Changes to a minibinder against Hdr-like menaquinol oxidoreductase iron-sulfur subunit 1

The target is Hdr-like menaquinol oxidoreductase iron-sulfur subunit 1 from Methanomicrobia.

Target sequence: MVDDGDAARVSLRGFDELEIYVDLWRCIFCHACEVACERVHGSSRISVEAVKDWASVPVSCHHCEAAPCALVCPSGALTQEEAEVAFEAGKCTRCGLCIIACPFGAVDLDPAAMVQKCDLCPEREVPPCILTCPTEALVFGDRFEATEELRKRAASRIAQSYAASVGRERA

Starting binder sequence: QLVTRKQYREVMRKVKERAREIMKETGSDNEYEALYLARVEVLKELEELSEEDPDSEYIQEMKEMFELYVEKLEEYLAQQ

Predicted structure:
Amino acid sequence: MVDDGDAARVSLRGFDELEIYVDLWRCIFCHACEVACERVHGSSRISVEAVKDWASVPVSCHHCEAAPCALVCPSGALTQEEAEVAFEAGKCTRCGLCIIACPFGAVDLDPAAMVQKCDLCPEREVPPCILTCPTEALVFGDRFEATEELRKRAASRIAQSYAASVGRERA
Amino acid sequence: QLVTRKQYREVMRKVKERAREIMKETGSDNEYEALYLARVEVLKELEELSEEDPDSEYIQEMKEMFELYVEKLEEYLAQQ
Repeated sequence: MVDDGDAARVSLRGFDELEIYVDLWRCIFCHACEVACERVHGSSRISVEAVKDWASVPVSCHHCEAAPCALVCPSGALTQEEAEVAFEAGKCTRCGLCIIACPFGAVDLDPAAMVQKCDLCPEREVPPCILTCPTEALVFGDRFEATEELRKRAASRIAQSYAASVGRERA
Repeated sequence: QLVTRKQYREVMRKVKERAREIMKETGSDNEYEALYLARVEVLKELEELSEEDPDSEYIQEMKEMFELYVEKLEEYLAQQ
């Protein structure tokens, strides 16, 4: 690569790409993200799942760097691209391997039994699930922005819990 | 045409700042109620802006998504 005097741009996959991150502590199981996604796409590509009766988790495609769904796809309908895992419906043989292979359960079937997953809404700057989320449980940004935000939230929760247990009662 | 990342960040900064003010003013620790109230205020502003610029796709998208937010959070708060 020719060095032209600017800082060399080495884009590590996922570090400067926009993704949807989930703050489990803020999700209230309201399903607004599903409704918003369905309104835009005709079917929802995000699913809010209840876990052990005490957590709710919005699940959508993470656009993994070494995506198991793309690795197992026999027809090349799912492919690893630089910024995303792309899906080409015309090549899909409907074999279902991608659904099994996804460690997040983020690949599903739409009502027409076609494979679907979140594509991060490429025709939009902000996904509708982000715009509508009532508690900001869904965070849209690159990994630096999202990690910083989620870390600040975690620190705040820890500080509040500690203050409640030891500090406020002594006043 | 639609909401940009910059527009979204500005709106959400306003919502969060307003929610913090509401919590201070009421003495309440209920962050979700404060976020609800802040977004209701922002939705009212969007409705006013929509009357001034009815063809703005940004305003219409924000309004639609905040209406959904308000509906769902009202349902959640009613079940507390």

All structures and binding outcomes here are computed predictions, not measurements.

Trial 1. Isoleucine in place of the binder's Val3 is predicted to strengthen binding. In this loop near the start of the chain, valine rests against the target's Leu131, while isoleucine reaches both Leu131 and Val126. The extra carbon probably covers more of this hydrophobic patch. The change is kept.

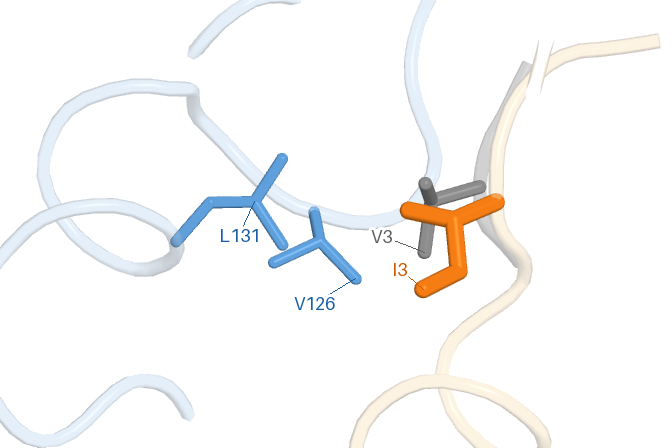
Isoleucine in place of Val3 beside the target's Val126 and Leu131, with the old side chain gray, the new one orange and target residues blue. Only one of the repeated predictions is pictured each time, with dashes for its possible hydrogen bonds; the text counts only contacts that most of the models share.

Trial 2. Tyrosine in place of Ile3, with asparagine in place of Glu61 in helix 3, is predicted to destabilize the complex greatly. Tyrosine only grazes the target's Glu125 and Val126. Asparagine gives up the glutamate's salt bridge to the target's Arg124 and its packing against Leu131. Either change could be responsible, and neither is kept.

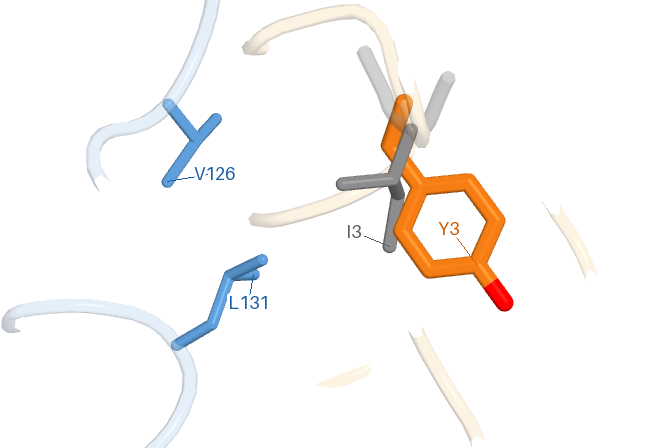
Tyrosine in place of Ile3, with the target's Val126 and Leu131.

Trial 3. Methionine in place of Ile3 scores below the best design so far. It merely brushes the target's Glu125, Val126 and Leu131. A compact, branched side chain seems to fit here better than a long, flexible one, and Ile3 stays.

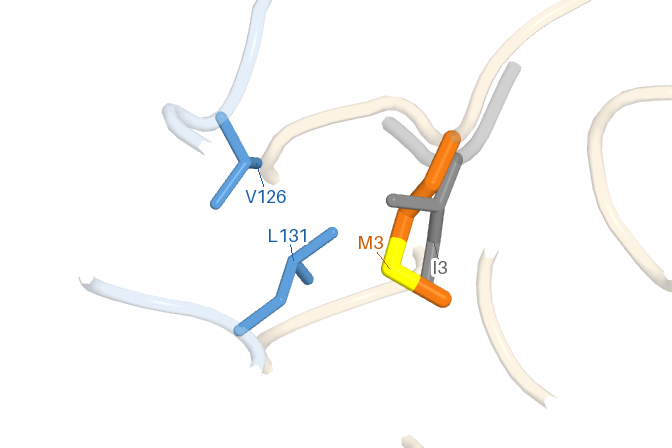
Methionine in place of Ile3, with the target's Val126 and Leu131.

Trial 4. With valine in place of Tyr8 in helix 1 and tyrosine in place of Glu31 in helix 2, predicted affinity decreases. Valine keeps the target's Val126 and Leu131 and adds a backbone hydrogen bond to Glu125, but loses Ile130. Residue 31 trades a faint contact with the target's Arg26 for packing and a hydrogen bond with Glu136. The binder also shifts, and its Leu2 and Ile3 lose their packing, which may outweigh the gains. Both changes are dropped.

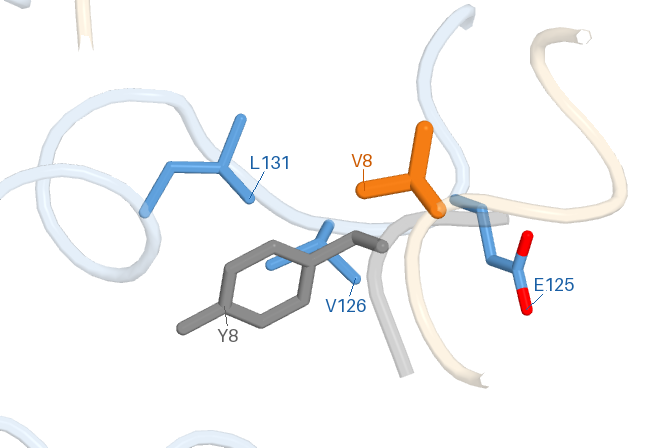
Valine in place of Tyr8 near the target's Glu125, Val126 and Leu131, with the old binder laid onto the new pose.

Trial 5. Phenylalanine in place of both Tyr8 and Leu73 is predicted to stabilize the complex. Phe8 meets the target's Val126, Ile130 and Leu131 just as tyrosine does, while residue 73, in helix 3, moves from the target's Pro134 to Ile28. Removing a hydroxyl from a hydrophobic patch may help, as may the larger side chain at 73, but their effects are not separated. Both are carried forward.

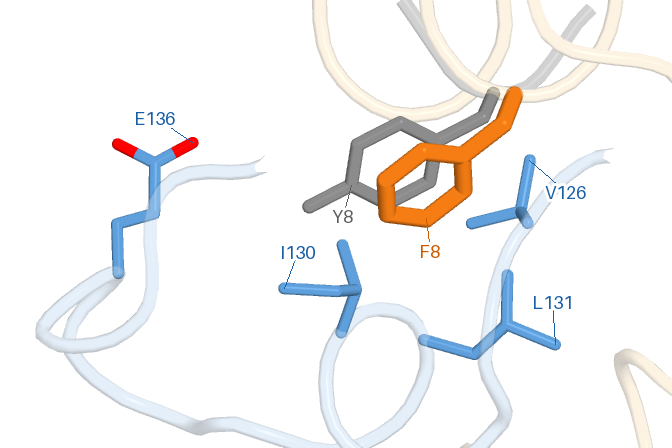
Phenylalanine in place of Tyr8, with the target's Val126, Ile130, Leu131 and Glu136.

Trial 6. A design with isoleucine in place of Thr4 and aspartate in place of Glu61 is predicted to bind far worse. Loop residue 4 loses its packing against the target's Glu125. The shorter aspartate retains the salt bridge to the target's Arg124 but no longer reaches Leu131. The binder's Leu2, Ile3 and Arg5 also lose contacts, suggesting that this end of the chain is unsettled. Neither change is kept.

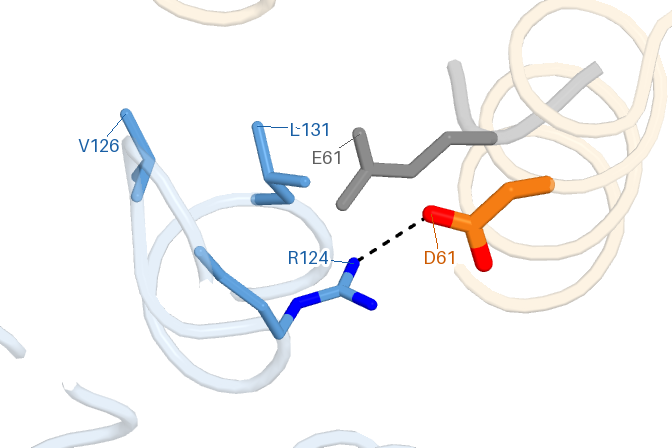
Aspartate in place of Glu61, with the target's Arg124, Val126 and Leu131.

Trial 7. Arginine in place of Glu61, with aspartate in place of Phe66 in the same helix, scores far below the best design so far. The salt bridge to the target's Arg124 gives way to neighboring positive charges, which probably repel. Residue 66 loses only a light touch on the target's Leu131, though swapping a ring for a charge might also disturb the binder's own packing. Both changes are discarded.

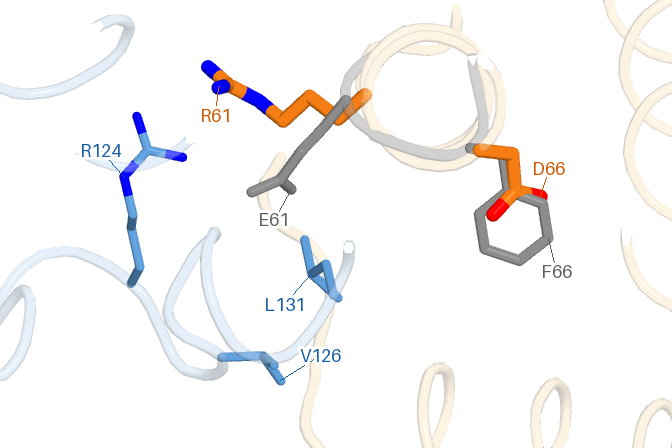
Arginine in place of Glu61 and aspartate in place of Phe66, with the target's Arg124, Val126 and Leu131.

Trial 8. Alanine in place of Arg5 in helix 1 is predicted to weaken binding. Arginine lies against the target's Leu18, Glu125 and Val126, hydrogen bonds to the Phe140 backbone and forms a salt bridge with Glu145. Alanine retains only the hydrogen bond from its own backbone to the target's Glu125. The missing side-chain contacts likely explain the drop, and Arg5 stays.

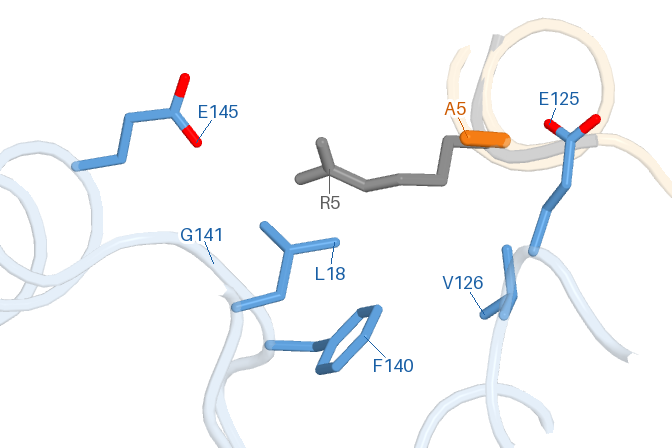
Alanine in place of Arg5, with the target's Leu18, Glu125, Val126, Phe140 and Glu145.

Trial 9. With asparagine in place of Tyr69 and phenylalanine in place of Tyr76, both in helix 3, predicted affinity increases. Tyr69 bonds through its backbone to the target's Thr132. Asn69 hydrogen bonds to that residue's backbone and packs against it, while staying on the target's Pro134. Residue 76 touches the target's Ile28 either way. The binder's Tyr32 and Arg39 gain hydrogen bonds to the target backbone at Arg26 and Pro134, respectively, although Arg39 loses one at Leu131. A smaller residue 69 may let the surfaces settle together, but neither change is tested alone. Both are kept.

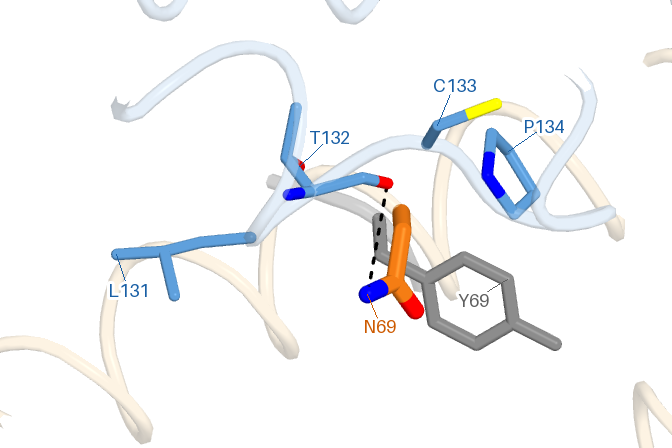
Asparagine in place of Tyr69, with the target's Leu131, Thr132, Cys133 and Pro134.

Trial 10. Glutamate in place of the binder's Arg39 in helix 2, with leucine in place of Phe76, is predicted to weaken binding sharply. Glutamate still touches the target's Pro134 but cannot donate arginine's hydrogen bonds to the backbone of Cys133 and Pro134. Leucine keeps the target's Ile28 and adds Cys30, so position 39 seems the likelier cause. Neither change is kept.

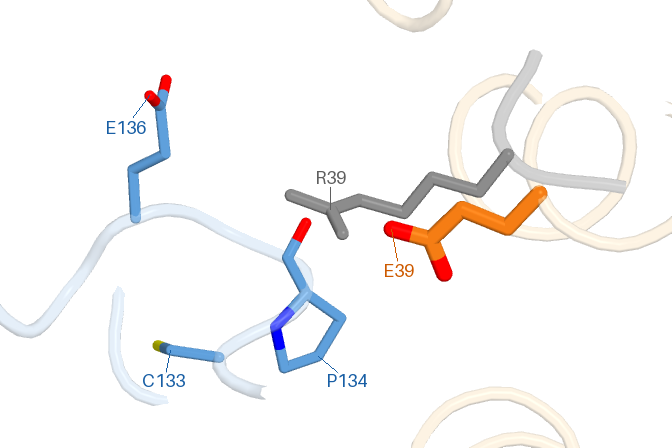
Glutamate in place of the binder's Arg39, with the target's Cys133, Pro134 and Glu136.

Trial 11. Glutamine in place of Arg5 scores about level with the best design so far. It loses the target's Leu18 and the Glu145 salt bridge, but still packs against Glu125 and Val126 and adds a hydrogen bond to the Glu125 backbone. Set beside alanine, this suggests that reach and hydrogen bonding can stand in for charge. Arg5 is retained.

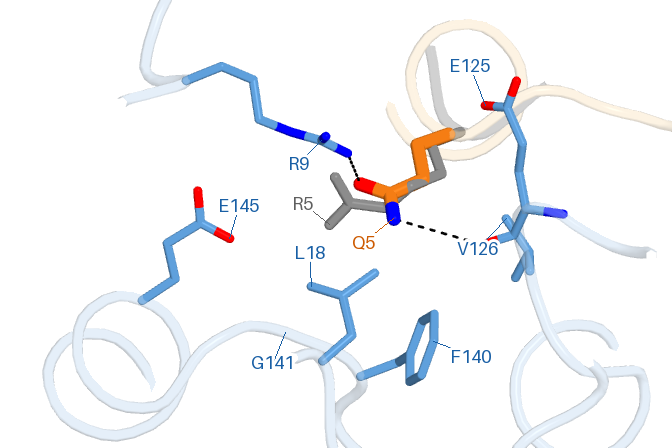
Glutamine in place of Arg5, with the target's Leu18, Glu125, Val126, Phe140 and Glu145.

Trial 12. Lysine in place of Met12 in helix 1 leaves predicted affinity essentially unchanged. Both side chains lie against the target's Glu136, and lysine forms no salt bridge with it, which may be why the added charge brings no gain. Met12 stays.

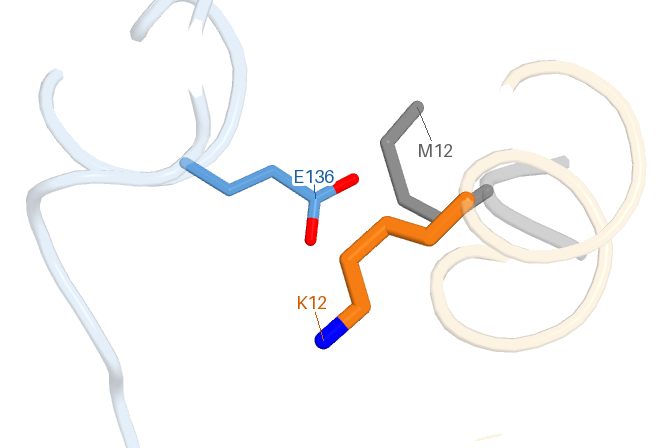
Lysine in place of Met12, with the target's Glu136.

Trial 13. Phenylalanine in place of Tyr32 and proline in place of Arg39, both in the binder's helix 2, are predicted to destabilize the complex severely. Phenylalanine keeps the target's Ile28 and Thr135 but loses the packing and hydrogen bond at Arg26. Proline gives up the bonds to the target's Cys133 and Pro134, makes no lasting contact and may distort the helix. Both changes are dropped.

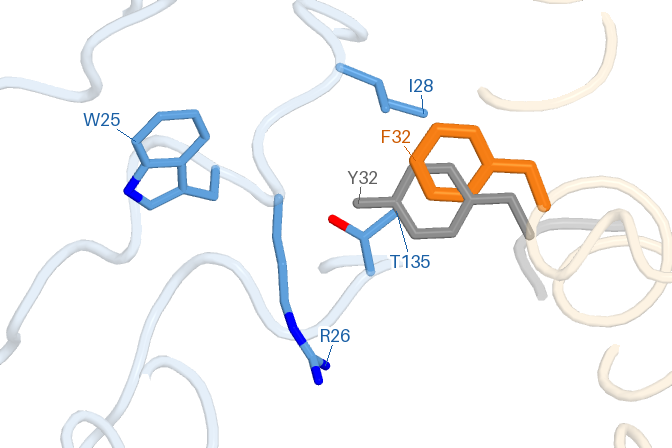
Phenylalanine in place of Tyr32, with the target's Trp25, Arg26, Ile28 and Thr135.

Trial 14. With tryptophan in place of Tyr32 and aspartate in place of Leu35 in helix 2, the design is predicted to bind about as well as before. Tryptophan also keeps the target's Ile28 and Thr135 and loses Arg26. Residue 35 goes from grazing the target's Arg26 to sitting near the like-charged Glu136. The contacts do not explain why this costs so little, but the result points toward proline as the main problem in trial 13. Neither change is adopted.

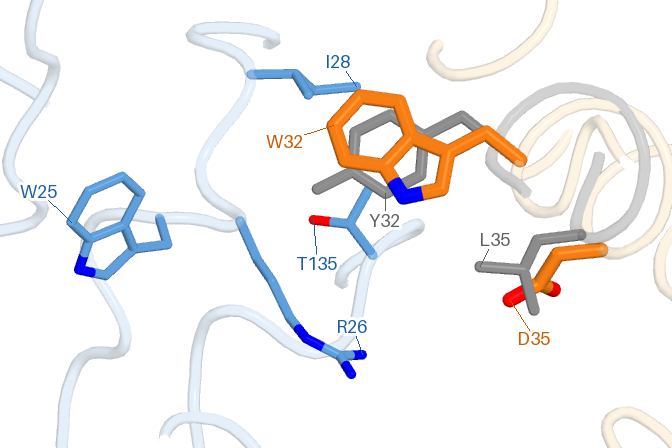
Tryptophan in place of Tyr32 and aspartate in place of Leu35, with the target's Trp25, Arg26, Ile28 and Thr135.

Trial 15. With valine in place of Glu64 and serine in place of Leu68 in helix 3, predicted affinity decreases steeply. Valine packs against the target's Arg39, which glutamate only skims. Leucine covers the target's Ala32, Val35, Ala36 and Thr132, a largely nonpolar surface that the small, polar serine hardly reaches. That loss is the likelier cause, and both changes are discarded.

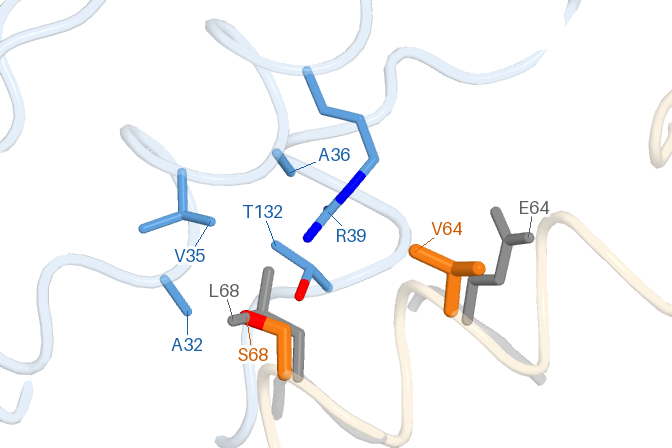
Serine in place of Leu68 and valine in place of Glu64, with the target's Ala32, Val35, Ala36, Arg39 and Thr132.

Trial 16. Alanine in place of Met65, with leucine in place of Phe73, scores about the same as the best design so far. Alanine, in helix 3, loses the target's Ala36 and Pro128 but keeps Leu131, Thr132 and the backbone hydrogen bond to Thr132. Leucine retains the target's Pro134 and loses Ile28 and Thr135. The contacts do not account for this tolerance. Neither change is kept.

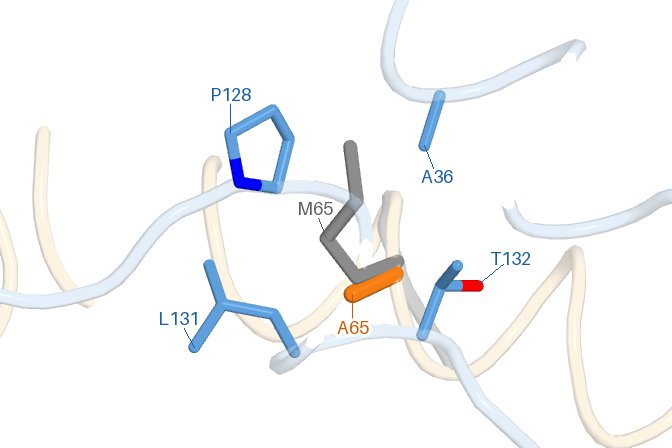
Alanine in place of Met65, with the target's Ala36, Pro128, Leu131 and Thr132.

The best design overall comes from trial 9 and carries Ile3, Phe8, Asn69, Phe73 and Phe76. It is predicted to bind far better than the start, and its interface is modelled with confidence.

Final binder sequence: QLITRKQFREVMRKVKERAREIMKETGSDNEYEALYLARVEVLKELEELSEEDPDSEYIQEMKEMFELNVEKFEEFLAQQ

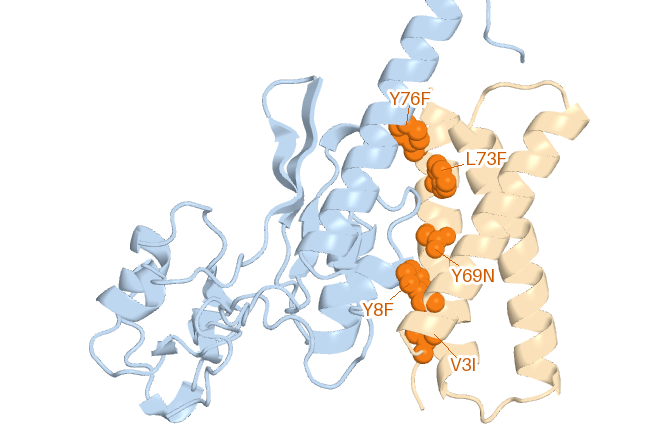
The final complex, with the target pale blue, the binder pale orange and side chains that differ from the start as orange spheres.

The predictions favor hydrophobic cover in several places: a branched Ile3 and an aromatic Phe8 around the target's Val126 and Leu131, Leu68 against the target's Ala32, Val35 and Ala36, and rings at binder positions 32, 73 and 76 around the target's Ile28. Among polar binder residues, they favor Arg39 and Asn69 bonding to the target backbone from Thr132 to Pro134, Glu61 reaching both Arg124 and Leu131 on the target, and a long arginine or glutamine at position 5. Binder positions 12, 32, 35, 65 and 73 show some latitude.

They disfavor methionine or tyrosine at binder position 3, alanine at 5, a small polar residue at 68, glutamate or proline at 39, and a shorter or positive residue at 61. Only positions 3, 5 and 12 are tested alone, so the other preferences are inferred from paired changes.